# A minibinder against a Leuconostoc fallax bacteriocin immunity protein

The surface in question was a largely helical face of the bacteriocin immunity protein from Leuconostoc fallax, bordered by loops and the C-terminal tail. Its partner was an 80-residue helical minibinder. Every structure and every effect on binding described here was computed, and none was measured.

Target sequence: MKNKRMDAVLEAFNNAYNDPAAMAFPGIADILTKYQPKMNHTAINRSVISALGHDLHIYALLNLGKTSETVNTLIVALGRSWDQDNFAKGISLTLF

Starting binder: SKEEAIKEVIELLERAAKSDDYSSVKQIARFVVKQKLDEDEIVEILKQVVEKFGDNFRFLFLAYDLLRLVKLFREKKENQ

In silico complex, binder last:
Amino acid sequence: MKNKRMDAVLEAFNNAYNDPAAMAFPGIADILTKYQPKMNHTAINRSVISALGHDLHIYALLNLGKTSETVNTLIVALGRSWDQDNFAKGISLTLF
Amino acid sequence: SKEEAIKEVIELLERAAKSDDYSSVKQIARFVVKQKLDEDEIVEILKQVVEKFGDNFRFLFLAYDLLRLVKLFREKKENQ
């Protein structure tokens, strides 16, 4: 079953995974490599999105958001896929 | 004191998450800037959030949004 939010996650993941600036952060490289085998339409699901989103949010918080633009875009996409109701209630994603 | 401000931020984030009031994060960010918390103090807030609420994606998301807004407001203030 295709989902526009999951398609956005897969695109954002691919952009971050192929971005040398993102992969230069060792923690980011480790996280993205861990989840890469599941970043396809067959394997991706809500559990994968939640786990990847959790790992990236923790890393970003502990590093004061000092990541790459591609990782920040991925973090936003993961949040939107996870909790569509909260995004609709006025969390300002356009300020990322 | 700065310790009291740190505790207040964490309490406000917890209240916002429990009440589904994500719009209040902007006000919390203004409070952080008003209290002139530095990077070490912001790191402490985020460390406590991760330690206490790391299992709760809603809190992590709110904390990330707070960090982004604090950075934005500090940049605007520095450019005035």

The starting design could not be placed on the target with confidence. Each trial mutated the baseline, meaning the best design up to that point, and was compared with it.

## Helix 4 and the middle of the site

Trial 1 introduced F61H in helix 4, and predicted affinity improved. The binder now had a definite pose, with H61 hydrogen-bonded to target H57 and lying against both that residue and target G79. Histidine keeps a flat ring but adds polar nitrogens, which probably suited a position facing another histidine. The mutation was kept.

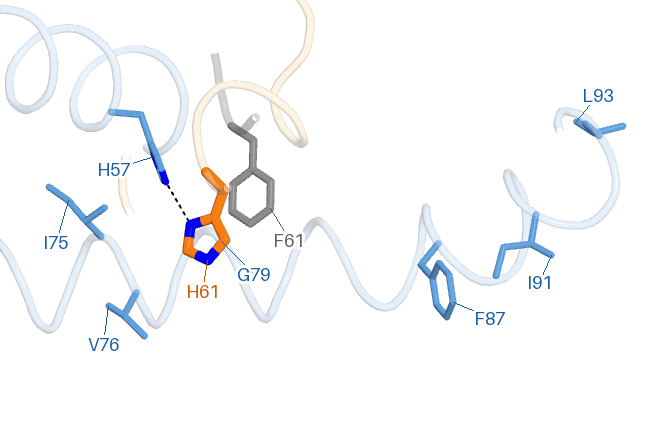
F61H near target H57, V76, G79 and F87, with the old side chain in gray, the new one in orange and target residues in blue. Only one of the repeated predictions is pictured each time, with dashes for its possible hydrogen bonds; only those that persist from model to model count as bonds in the text.

In trial 2, F57H/L60N strongly disfavored predicted binding. Binder F57 had rested on target G53, H57, G79 and W82, and L60 on target H57, I58 and L61. With both made polar, no reliable pose remained. Loss of hydrophobic burial was the likely cause, though the blame could not be divided. The pair was dropped.

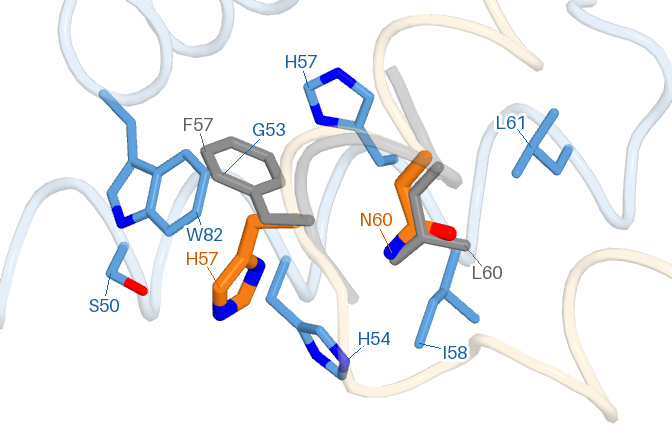
F57H/L60N laid onto the earlier pose, near target H57, I58, L61 and W82.

## Helix 3 and the target's 61–66 stretch

The K2M/I42L variant of trial 3 was modelled as a much better binder. Position 2, in helix 1, made no lasting contact as either residue. In helix 3, I42 had only grazed target L64, whereas L42 packed against it, perhaps because leucine branches farther from the backbone. In helix 4, F57 traded target G79 for S50, and L67 gained target L61 as L60 lost it. Neither mutation was tested alone, and both were carried forward.

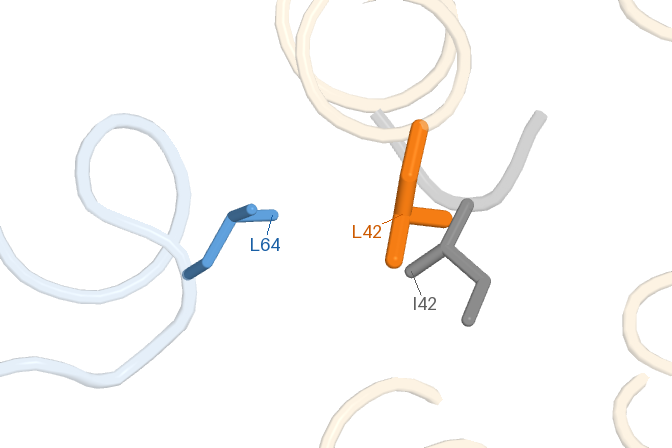
I42L beside target L64.

Trial 4, L46Y/L62P, was computed to be unfavorable for binding. Binder Y46 kept the leucine's contact with target L61 and added L64, while binder P62 reached target F87 from a previously disengaged position. However, H61 stopped packing on target H57. A proline inside helix 4 removes a backbone hydrogen bond and may have outweighed the new contacts, although the tyrosine could also have been at fault. Both were discarded.

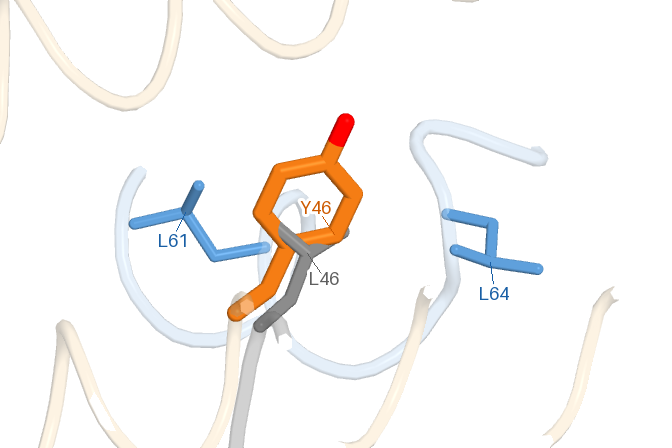
L46Y beside target L61 and L64.

In trial 5, V43R/Y64F left predicted affinity essentially unchanged. Binder R43 packed on target L64 as the valine had, but put a positive charge near target K66. In helix 4, F64 kept the tyrosine's contacts with target H57, A60 and I75 while giving up its hydrogen bond to N72. The baseline stood.

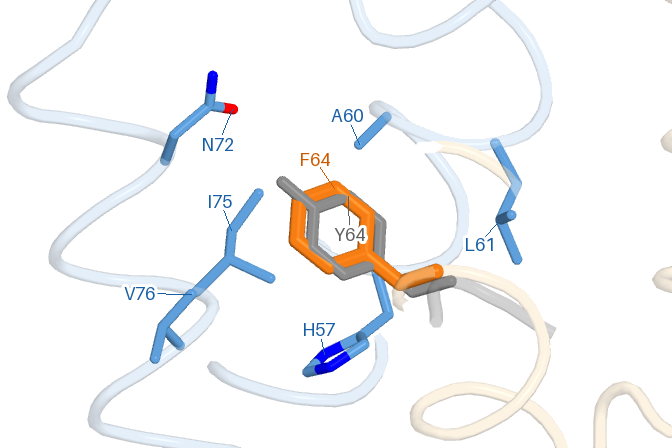
Y64F among target H57, A60, N72 and I75.

The F59A/Y64F variant of trial 6 was expected to bind more tightly than the baseline. Binder F64 again sat on target H57, A60 and I75, and this time packed against N72 as well, so the hydroxyl appeared dispensable. Position 59 had no stable target contact before or after, and any contribution from it was presumably indirect. The contacts did not fully explain the gain, but both mutations were adopted.

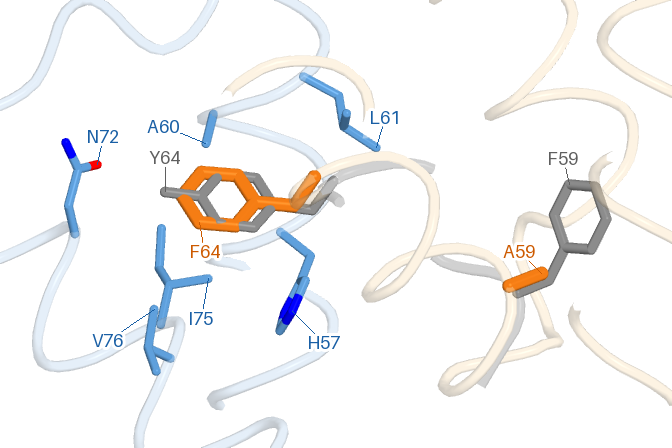
Y64F and F59A, with target H57, A60, N72 and I75.

Trial 7 made E39D in helix 3, and predicted affinity held about level. Aspartate still packed on target L64 but, being a methylene shorter, lost the salt bridge to K66. That ion pair at the rim seemed to be worth little. E39 stayed.

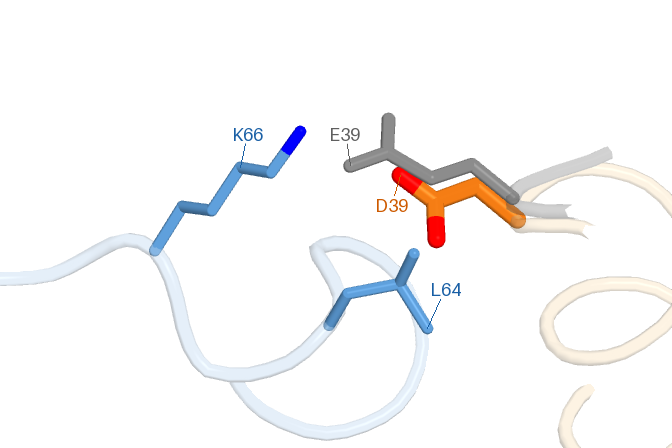
E39D beside target L64 and K66.

## Contacts along helices 3 and 4

In trial 8, V43R/F57M favored predicted binding. R43 retained the packing on target L64 and hydrogen-bonded to the backbone of target L62, despite the nearby positive charge of K66. M57 kept target G53, H54 and W82 but let go of H57 and G79, and binder F64 also lost target H57. A flexible methionine may have fitted more easily than a rigid ring, or the new hydrogen bond may have mattered more. Both entered the baseline.

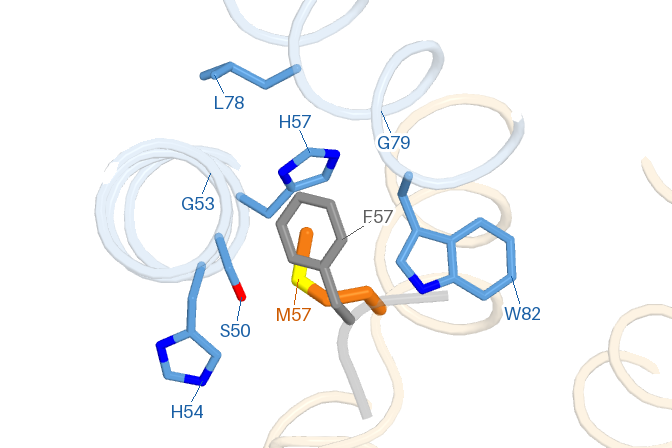
F57M near target G53, H54, H57 and W82.

The V49I/H61S variant of trial 9 was predicted to be roughly equivalent to the baseline. Position 49 in helix 3 stayed out of the interface. S61 lost the hydrogen bond to target H57 and only brushed H57 and G79. The pose shifted, with binder M57 picking up target H57 and R58 leaving W82. The histidine's hydrogen bond thus seemed replaceable if the binder could resettle. Neither mutation was kept.

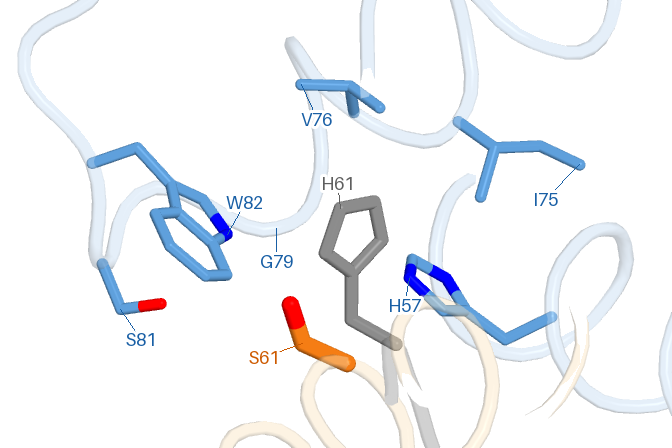
H61S near target H57, V76 and G79.

Trial 10, L67S/R68Y, was computed to be highly unfavorable. Binder L67 had packed on target L61 and L64, whereas serine scarcely reached L61. Y68 gave up the arginine's salt bridge to target E69 and found no lasting partner. The pose moved, binder R58 left target W82, and K71 lost its hydrogen bonds to the backbone of target L64 and G65. This end of helix 4 appeared to have lost its anchorage, and the pair was rejected.

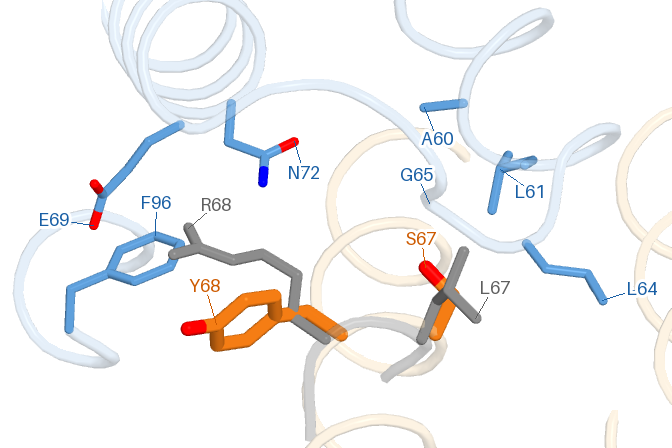
L67S/R68Y near target L61, L64, G65 and E69.

In trial 11, L67A alone lowered predicted affinity. Alanine hardly touched target L61, and the same K71 hydrogen bonds disappeared even with R68 in place. A new contact between binder L46 and target L64 did not compensate. The leucine's bulk probably both filled this hydrophobic patch and held K71 in position, so L67 stayed.

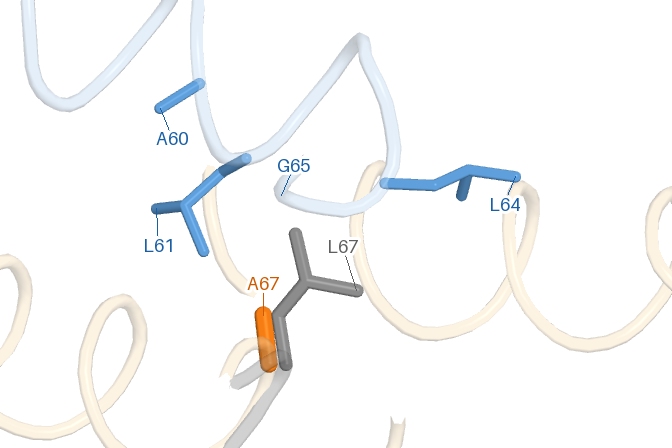
L67A near target A60, L61, L64 and G65.

The K47Y variant of trial 12 was expected to bind about as well as the baseline. From helix 3, the tyrosine packed on target L62, which the lysine had merely skimmed. Binder R58 also gained a salt bridge to target D83, and F64 regained target H57. Why these additions brought no benefit was unclear, and the mutation was set aside.

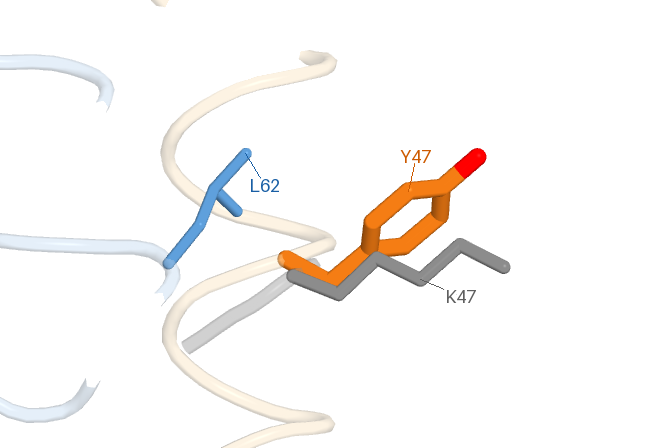
K47Y beside target L62.

Trial 13 introduced L60H/R68T, and predicted affinity fell sharply. Binder L60 had packed on target H57 and I58, and R68 had paired with target E69, but the variant had no dependable pose. Each position had now featured in two severe losses, always alongside another mutation, which suggested without proving that both mattered. The baseline was unchanged.

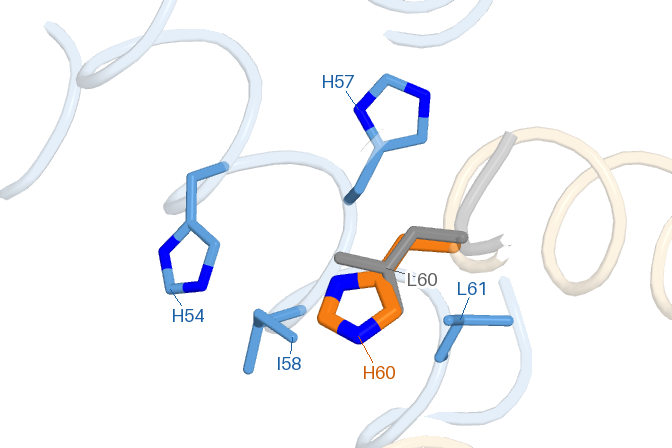
L60H laid onto the earlier pose, near target H54, H57, I58 and L61.

## Helix 4 and the target's C-terminal region

In trial 14, D65L favored predicted binding. The aspartate had no regular partner, whereas leucine packed on target I91, plausibly replacing an unpaired charge with useful hydrophobic contact. Nearby, binder M57 moved from target G53 and H54 to S50, and R58 left W82 for a salt bridge with D83. L65 was carried forward.

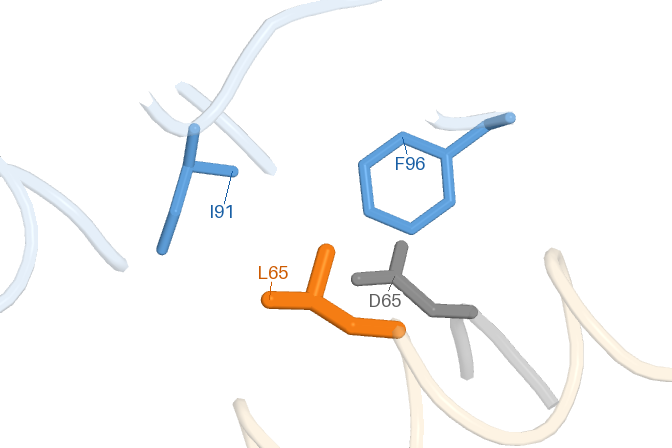
D65L near target I91 and F96.

Trial 15 restored two starting residues with M57F/H61F and was modelled as a weaker binder. F57 added target G53 and H57 to the methionine's S50 and W82. F61 kept target V76, G79 and F87 but could only pack on H57, without a hydrogen bond. Binder R58 and L62 gained target F87 and R68 bonded to the F96 backbone, while L60 lost target H57. Since serine had been tolerated at 61, bulky nonpolar rings around target H57 seemed a likelier problem than the missing bond alone. The pair was dropped.

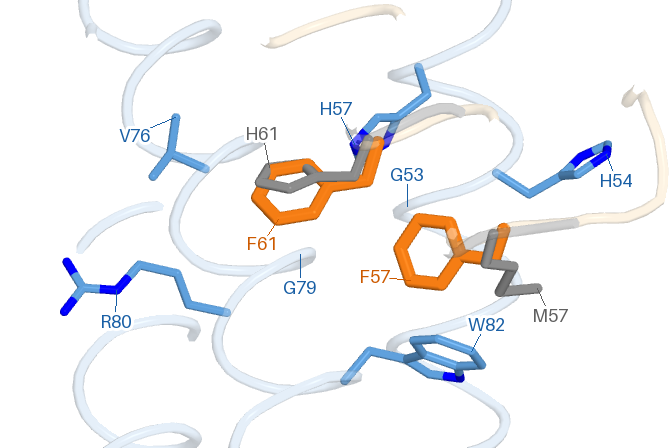
M57F/H61F near target H57, V76, G79 and W82.

Trial 16, A63P/F64W, was also computed to be unfavorable. P63 touched target L61 as alanine had, and W64 kept target H57, N72 and I75 while exchanging A60 for V76. Binder H61 lost V76, and M57 slid from target S50 to G53, H54 and H57. Either proline strain in helix 4 or crowding by the larger indole could have been responsible. Neither was retained.

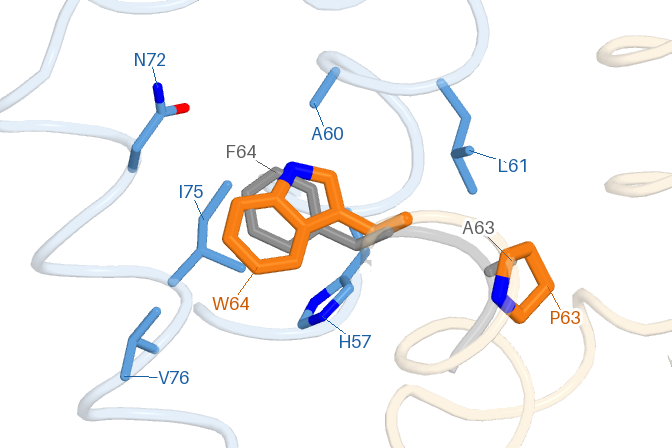
A63P/F64W near target H57, A60, L61, I75 and V76.

## What this target wants

The best design was that of trial 14, carrying K2M/I42L/V43R/F57M/F59A/F61H/Y64F/D65L. It had a confidently modelled interface and was predicted to bind far better than the start.

Final binder: SMEEAIKEVIELLERAAKSDDYSSVKQIARFVVKQKLDEDELREILKQVVEKFGDNMRALHLAFLLLRLVKLFREKKENQ

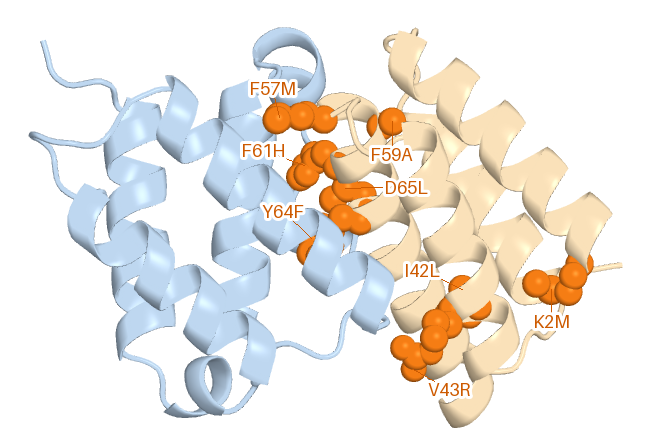
The final complex, with the target in pale blue, the binder in pale orange and side chains that differ from the start as orange spheres.

The predictions favored a hydrophobic stripe along binder helix 4: methionine at 57 against target W82, leucine at 60 against H57 and I58, phenylalanine at 64 against A60 and I75, leucine at 65 against I91, and leucine at 67 against L61 and L64. The evidence was cleanest for 65 and 67, each mutated alone. Binder position 61 favored histidine over phenylalanine and tolerated serine. From helix 3, binder L42, L46 and V50 covered target I58, L61, L62 and L64.

At the edges, the favored design used binder R43 and K71 to reach the target backbone, and R58 and R68 to pair with target D83 and E69, while the salt bridge from E39 appeared optional. The predictions argued against shrinking L67 and, from paired mutations only, against polar residues at 60, replacing R68, tryptophan at 64 and proline within helix 4.